# Replacements in an antibody Fv against a Pseudomonadota DNA-binding protein

Target, possibly one domain of the protein: MRHTATPGTANAVRLSTEEAAGLLKIKPQTLRAALCRDGHYCGLRPVKMPNRFLLWPGDAVERLAAGEALK

Starting Fv: VH: EVQLVESGGGVVQPGRSLRLSCAASGFTFSRKMMHWVRQAPGRGLEWVAVILPIKNITHYVDSVKGRFTISRDNSKNTLYLQMNSLRAEDTAVYFCASSDITRYIRIDYWGQGTLVTVSS VL: DIQMTQSPSSLSASVGDRVTITCRASQSILKFLNWYQQKPGKAPNLLIFAASRLHSGVPSRFSGSGSGTEFTLTISSLQPEDFAAYYCLQRGDVHDTFGQGTRLEIK

Predicted complex (target, then binder):
């Protein structure tokens, strides 16, 4: 399931854990481990879906990958 | 206008070291994912290394791990590749390349390359 | 690491022909696949990204398709300037991997 354009822009696109990890050039397990340990990866937090899937905010992932501090 | 200009190539003996530089202009260097890609004479392309802006995350092709170090200096808009313990199989043209960091990651800007020859 | 198997390794064709080049990944890379063209003595040029999206300025005779493990580059009507080497690149893992390339030659 995918939620797009909720804020009305392409930046509202939600990413799977695999997609977010790919953009950050880390293993998906790195994201999962950081969530388990700290509740976030460098300030990046997923949105929990009712079906237990995690969706990552695409704009925040892009900003973090470009070196922007999210905290 | 985006420009990537590699330098530092040359002829070296096996076991020696060489440092490549890539001078960048025409874009915000500090926010780009940067790559080294090489091509042995008459052969295909081989990705060598990447460095990201976040935490300077780096990755290397297995054949160069422990010998090559990718780094960047954002104040000089320059990408580096330190190549130690060079081997004959490292002989190649080395390209500097950049990619934007969006969902549509693509390596879209390339330098012209600098030749590294490792021979006795 | 993800292995990329590109086929054919070389191909002879005539102007006006339709040509197809295939890349297969050893595991799913979703749509994280790019196609590049390289002419002798030059750096590669991006053709297709995200498996099927045409890069700015690339002629519409180029198209890409596929997802998961199998991907195809198609040139619908070959032009003289299309005789070059072609490479796929996966970026679905921390290591990027090129296919071994396809040399497209004039018949």
């Amino acid at each position: 399931m995918r939620h797009t354009a909720t804020p009305g822009t392409a930046n509202a696109v939600r990413l799977s854990t695999e997609e977010a990890a790919g953009l950050l050039k880390i293993k998906p397990q790195t994201l999962r481990a950081a969530l388990c340990r700290d509740g976030h990866y460098c300030g990046l937090r997923p949105v929990k879906m009712p079906n237990r899937f995690l969706l990552w905010p695409g704009d925040a992932v892009e900003r973090l990958a470009a070196g922007e501090a999210l905290k | 206008e985006v420009q990537l200009v590699e330098s530092g190539g040359g002829v070296v003996q096996p076991g020696r070291s060489l440092r490549l530089s890539c001078a960048a202009s025409g874009f915000t260097f500090s926010r780009k994912m940067m790559h080294w890609v090489r091509q042995a004479p008459g052969r295909g392309l081989e990705w060598v290394a990447v460095i990201l802006p976040i935490k300077n995350i780096t990755h290397y092709v297995d054949s160069v791990k422990g010998r090559f170090t990718i780094s960047r200096d954002n104040s000089k808009n320059t990408l580096y590749l330190q190549m130690n313990s060079l081997r004959a199989e490292d002989t190649a043209v080395y390209f500097c390349a950049s990619s934007d960091i969006t969902r549509y990651i693509r390596i879209d800007y390339w330098g012209q390359g600098t030749l590294v020859t490792v021979s006795s | 690491d993800i292995q990329m198997t590109q086929s054919p390794s070389s191909l002879s064709a005539s102007v006006g022909d339709r040509v197809t080049i295939t890349c297969r990944a050893s595991q799913s890379i979703l749509k994280f696949l790019n196609w590049y063209q390289q002419k002798p003595g030059k750096a590669p040029n991006l053709l297709i990204f995200a498996a099927s999206r045409l890069h700015s300025g690339v002629p519409s005779r180029f198209s890409g398709s596929g997802s998961g493990t199998e991907f195809t580059l198609t040139i619908s009507s070959l032009q003289p300037e299309d005789f070059a080497a072609y490479y796929c690149l996966q970026r679905g893992d921390v290591h990027d991997t090129f296919g071994q390339g396809t040399r497209l030659e004039i018949k």

Numbering is sequential along each chain. Binder residues are marked VH or VL, and all others belong to the target.

The site spans two helical stretches, Glu18 to Leu24 and Glu62 to Ala66, and loops bearing Lys25, Ile26, Lys27, Tyr41, Cys42, Gly67 and Glu68. It mixes nonpolar surface with charges of both signs. Structures and the effects of replacements alike come from a computer model of the interface, not from measurement.

## Step 1. VH 33

The starting design receives arginine in place of VH Met33, which rests against target Lys25. Predicted binding is far weaker, and methionine stays. No reliable arrangement of the complex emerges, plausibly because arginine brings a positive charge up to the lysine.

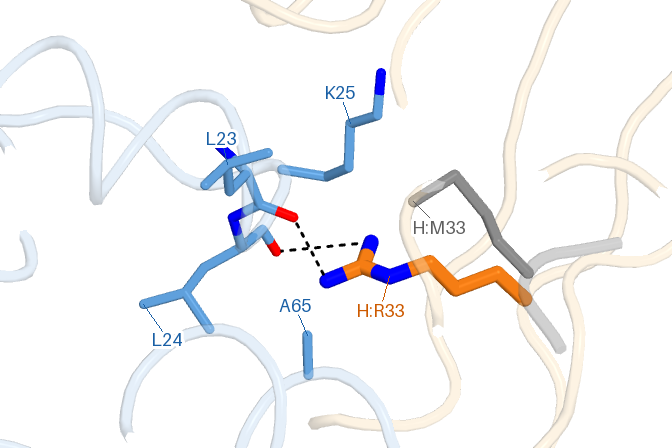
Arginine in place of VH Met33, with the old side chain gray, the new one orange, and target Leu23, Leu24, Lys25 and Ala65 blue. Only one of the repeated predictions is pictured each time, with dashes for its possible hydrogen bonds; only those that persist from model to model count as bonds in the text.

## Step 2. VH 52 and 101, VL 32

This step combines aspartate in place of VH Leu52, threonine in place of VH Ile101 and methionine in place of VL Phe32. The leucine contacts target Leu24 and Lys25, the isoleucine Ala65, and the phenylalanine Glu19. The variant scores far below the start and is dropped. Its placement is uncertain. Lost nonpolar packing is a likely cause, though no single replacement can be blamed.

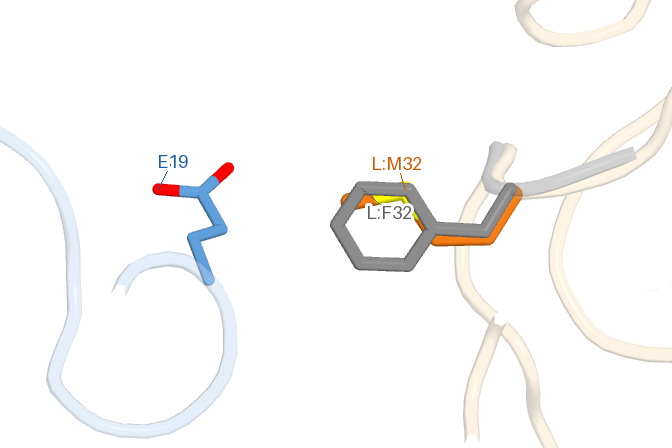
Methionine in place of VL Phe32 beside target Glu19, overlaid on the earlier pose.

## Step 3. VH 52, VL 30 and 32

Proline in place of VH Leu52 comes with phenylalanine in place of VL Leu30 and leucine in place of VL Phe32. The VH leucine lies against target Leu24 and Lys25, while both VL residues meet Glu19, the leucine only faintly. The modelled interaction gets much weaker, so none is kept. No dependable pose shows why, but proline may distort CDR-H2, and the aromatic ring may be missed at VL 32.

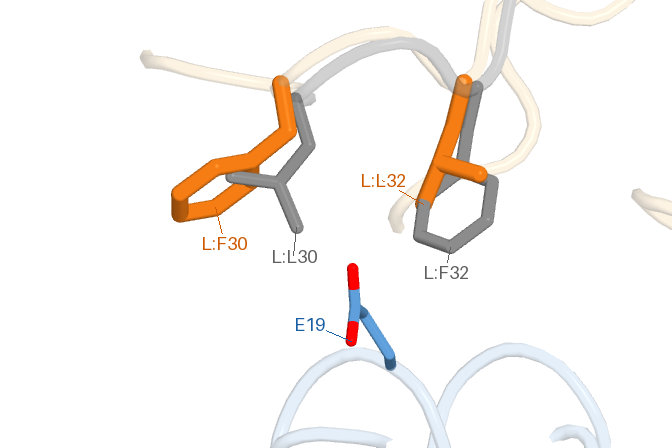
Leucine in place of VL Phe32 and phenylalanine in place of VL Leu30 near target Glu19, overlaid on the earlier pose.

## Step 4. VH 53

Asparagine goes in place of VH Pro53, which sits against target Ala66. This scores below the start, and proline remains. The binding geometry is unresolved. Proline's ring probably both shapes CDR-H2 and suits alanine's methyl group better than a polar amide does.

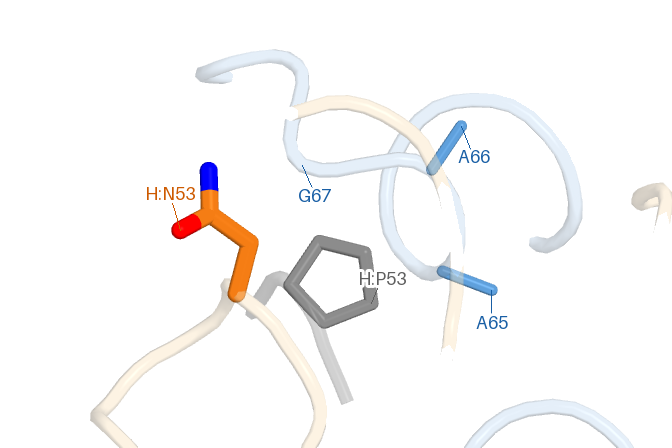
Asparagine in place of VH Pro53, with target Ala65, Ala66 and Gly67.

## Step 5. VH 31, VL 30 and 32

The replacements are lysine in place of VH Arg31, aspartate in place of VL Leu30 and tryptophan in place of VL Phe32. The arginine contacts target Ala66; the leucine grazes Glu19 and the phenylalanine leans on it. Predicted binding is weaker, and the set is discarded. The contacts cannot be read with confidence, although aspartate could repel Glu19 and tryptophan could crowd it.

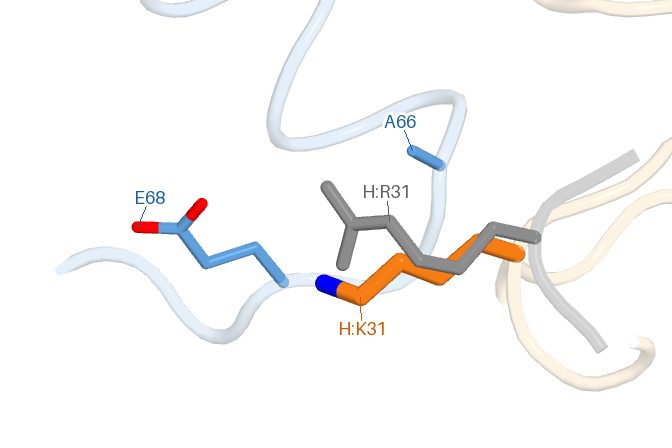
Lysine in place of VH Arg31, with target Ala66 and Glu68.

## Step 6. VH 52

Asparagine in place of VH Leu52, the neighbor of target Leu24 and Lys25, is tried alone. It scores far below the start and is not retained. The model finds no settled pose. Because the two side chains are similar in size, the result suggests that leucine's hydrophobic character matters, perhaps for covering the hydrocarbon stem of Lys25.

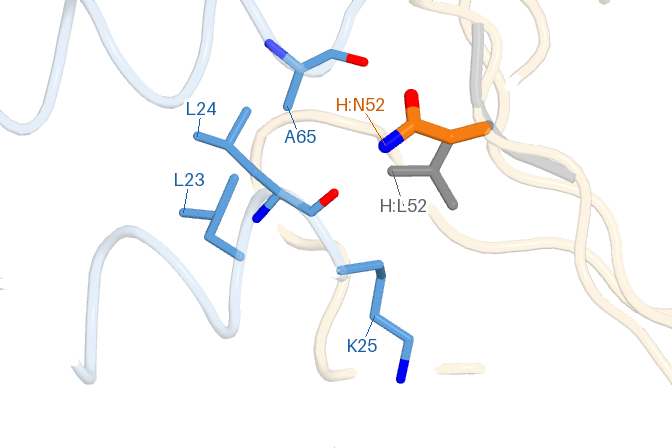
Asparagine in place of VH Leu52 among target Leu23, Leu24, Lys25 and Ala65, overlaid on the earlier pose.

## Step 7. VH 31, 53 and 102

Glycine goes in place of both VH Arg31 and VH Pro53, which contact target Ala66, and serine in place of VH Thr102, which skims Leu23 and Glu62. With predicted binding far weaker, the start remains the best design so far. The variant cannot be placed reliably. The glycines may uncover Ala66 and loosen their loops, but their effects are not isolated.

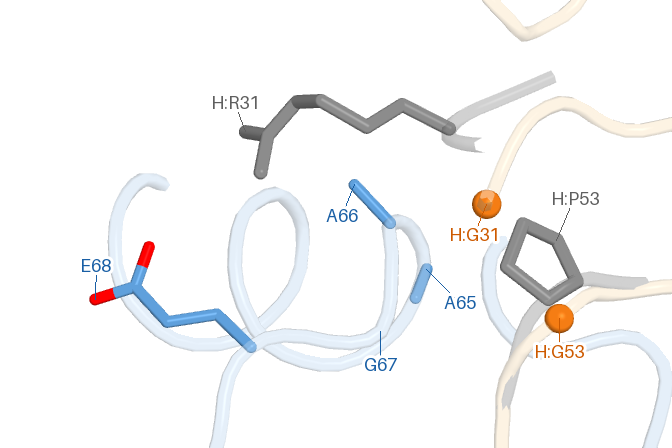
Glycine in place of VH Arg31 and VH Pro53 near target Ala65 to Glu68, overlaid on the earlier pose.

## Step 8. VH 105

In CDR-H3, leucine goes in place of VH Ile105, which lies against target Leu23. The modelled interaction gets stronger, making this the best design so far. Leucine touches the same residue, so the contacts do not explain the gain; its different branching may simply fit more comfortably.

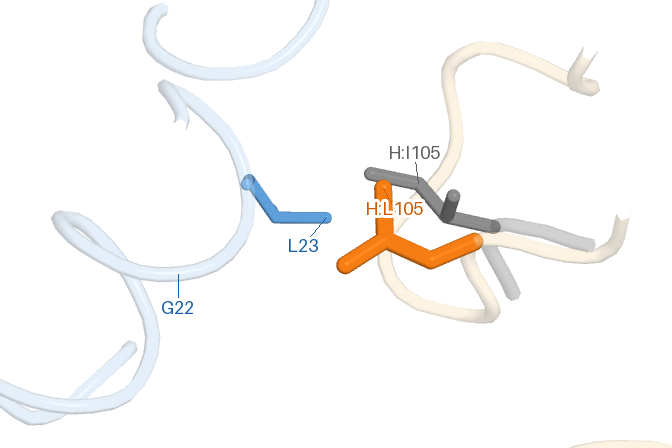
Leucine in place of VH Ile105, with target Gly22 and Leu23.

## Step 9. VL 96

Next is serine in place of VL Asp96, the salt-bridge partner of target Lys25. The variant scores far below the step 8 design, so aspartate stays. No trustworthy pose results. Serine cannot balance the lysine's charge, which is probably costly where nonpolar binder residues surround it.

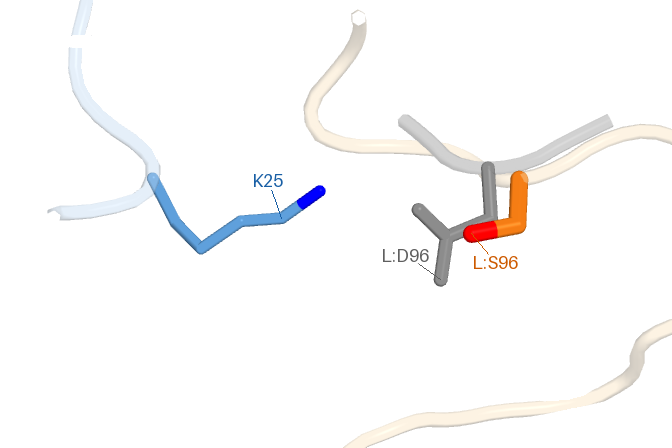
Serine in place of VL Asp96 beside target Lys25.

## Step 10. VH 54 and 103, VL 30

Asparagine in place of VH Ile54 joins threonine in place of VH Arg103 and phenylalanine in place of VL Leu30. The isoleucine contacts target Leu64, the arginine brushes Val13, Leu15, Leu23 and Glu62, and the leucine just reaches Glu19. Predicted binding is much weaker, and all three are left behind. The pose is doubtful; a polar amide facing nonpolar Leu64 is one possible cause.

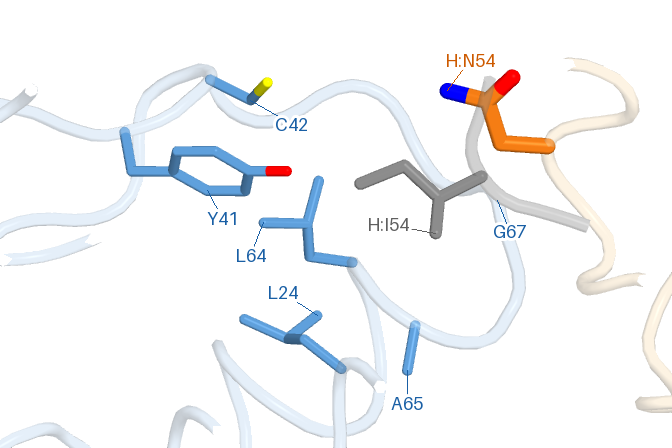
Asparagine in place of VH Ile54 near target Leu24, Tyr41, Cys42 and Leu64, overlaid on the earlier pose.

## Step 11. VH 57, VL 91

Leucine in place of VH Ile57 is paired with asparagine in place of VL Arg91. The isoleucine lightly touches target Leu24, Lys25, Ile26 and Tyr41, and the arginine sits near the similarly charged Lys25. The pair scores far above the step 8 design and is carried forward.

VH Leu57 grazes Leu24 to Ile26, and VL Asn91 grazes Gly22 and Lys25. Elsewhere, VL Phe32 gains packing against Leu23, while VH Leu52 loses it against Leu24. Relief of repulsion at Lys25 is the likeliest explanation, though neither replacement is tested alone.

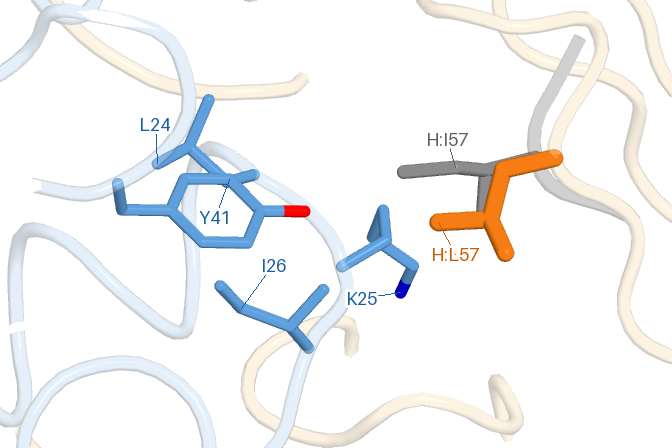
Leucine in place of VH Ile57, with target Leu24, Lys25, Ile26 and Tyr41.

## Step 12. VH 52 and 57

Aspartate goes in place of VH Leu52, which now rests on target Lys25, and tyrosine in place of VH Leu57, which skims Leu24 to Ile26. The modelled interaction gets far weaker, and both leucines stay. No clear pose is found. Tyrosine may contribute, but every variant lacking VH Leu52 has scored poorly, suggesting that this position needs nonpolar packing even beside a lysine.

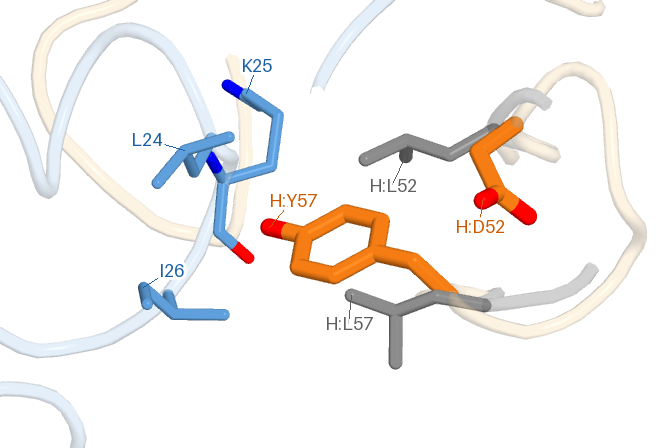
Tyrosine in place of VH Leu57 and aspartate in place of VH Leu52 near target Leu24 to Ile26, overlaid on the earlier pose.

## Step 13. VH 31, 54 and 101

This step puts methionine in place of VH Arg31 and tyrosine in place of both VH Ile54 and VH Ile101. The arginine contacts target Ala66 and forms a salt bridge with Glu68. VH Ile54 meets Cys42 and Leu64, and VH Ile101 meets Ala65 and Ala66. The result scores far below the step 11 design and is set aside.

VH Tyr54 lies against Leu24, Tyr41, Leu64 and Ala65, hydrogen bonding to Tyr41 and the Leu24 backbone. VH Met31 and VH Tyr101 both touch Ala66. The lost salt bridge, or the cost of accommodating two large rings, may outweigh the added contacts.

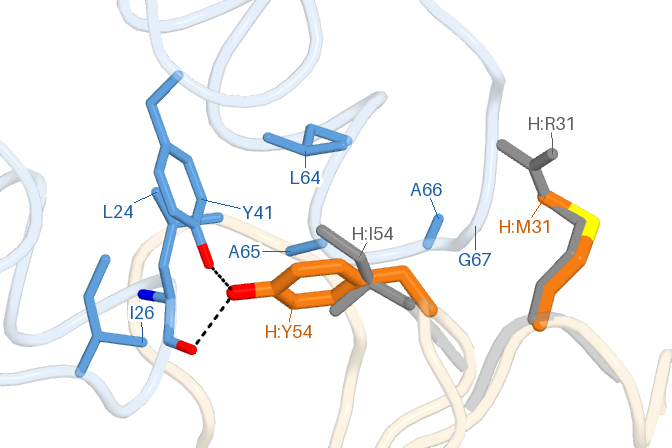
Tyrosine in place of VH Ile54 and methionine in place of VH Arg31, with target Leu24, Tyr41 and Leu64 to Gly67.

## Step 14. VL 32

Glutamine goes in place of VL Phe32, whose ring covers target Glu19, Gly22 and Leu23. Predicted binding is essentially unchanged, and phenylalanine is retained. Glutamine only brushes Glu18, Glu19 and Gly22. VL Leu30 loses its packing against Glu18 and Glu19, while VH Leu52 regains Leu24. These shifts may offset one another, or the ring may contribute little.

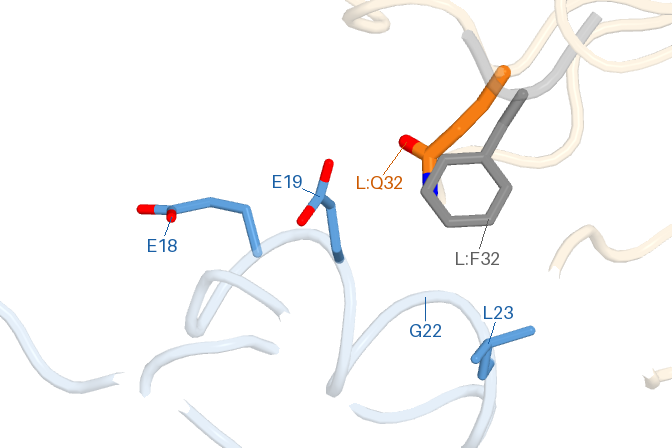
Glutamine in place of VL Phe32, with target Glu18, Glu19, Gly22 and Leu23.

## Step 15. VH 104, 107 and 108

CDR-H3 receives glycine in place of VH Tyr104, methionine in place of VH Ile107 and alanine in place of VH Asp108. The tyrosine grazes target Glu19 and Leu23; the others make no lasting contact. The variant scores above the best design so far and is kept.

None of the new residues touches the target consistently. VH Ile101 gains Leu23 and gives up Ala66, VH Leu105 loses its packing against Leu23, and the VH Arg103 backbone loses its hydrogen bond to Glu62. These contacts do not account for the gain, which may reflect a change in loop shape.

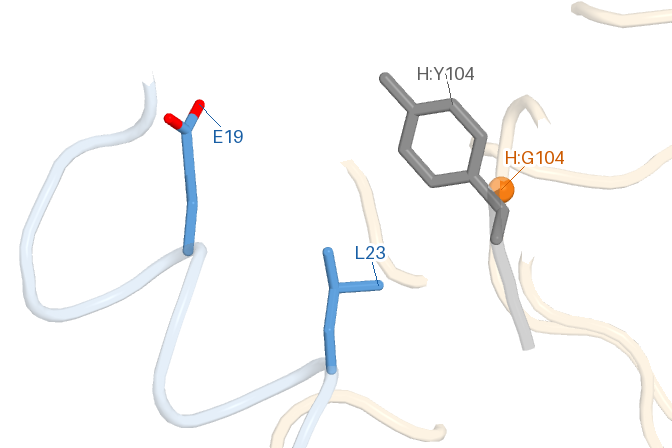
Glycine in place of VH Tyr104, with target Glu19 and Leu23.

## The resulting design

The best design overall carries the replacements from steps 8, 11 and 15. It scores far above the start, and its interface is predicted with confidence.

Final Fv: VH: EVQLVESGGGVVQPGRSLRLSCAASGFTFSRKMMHWVRQAPGRGLEWVAVILPIKNLTHYVDSVKGRFTISRDNSKNTLYLQMNSLRAEDTAVYFCASSDITRGLRMAYWGQGTLVTVSS VL: DIQMTQSPSSLSASVGDRVTITCRASQSILKFLNWYQQKPGKAPNLLIFAASRLHSGVPSRFSGSGSGTEFTLTISSLQPEDFAAYYCLQNGDVHDTFGQGTRLEIK

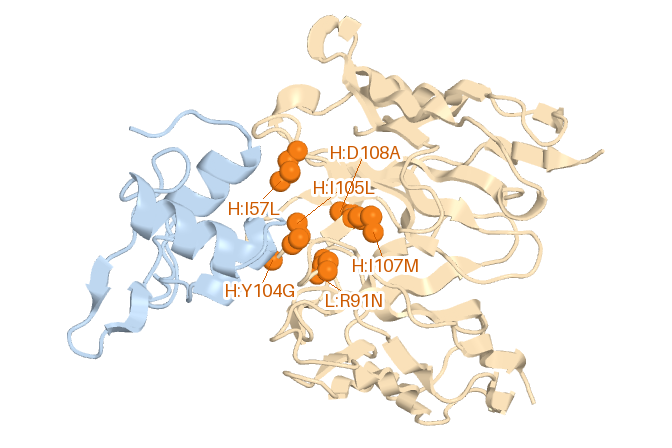
The whole final complex, with the target pale blue, the binder pale orange and side chains that differ from the start as orange spheres.

## What this target wants

The predictions favor an interface built around target Lys25. VH Met33 and VH Leu52 supply nonpolar packing, VL Asp96 supplies a negative charge, and VH His59 and the VL Asp93 backbone supply hydrogen bonds. A neutral residue appears preferable at VL 91. Next door, VL Asp93 pairs with Lys27 and VL Val94 covers Ile26 and Lys27, although neither is varied.

Around Cys42 and Leu64 to Glu68, the favored design keeps compact nonpolar VH Pro53 and VH Ile54, with VH Arg31 paired to Glu68. Hydrophobic VH Ile101 and VL Phe32 cover Leu23, though VL 32 also tolerates glutamine. Leucine is preferred to isoleucine at VH 105.

The predictions argue against positive charge near Lys25, removing the acid at VL 96, and polar residues at VH 52 or 53. Less certainly, since they come in combinations, they also disfavor glycines facing Ala66 and bulky rings at VH 54 and 101.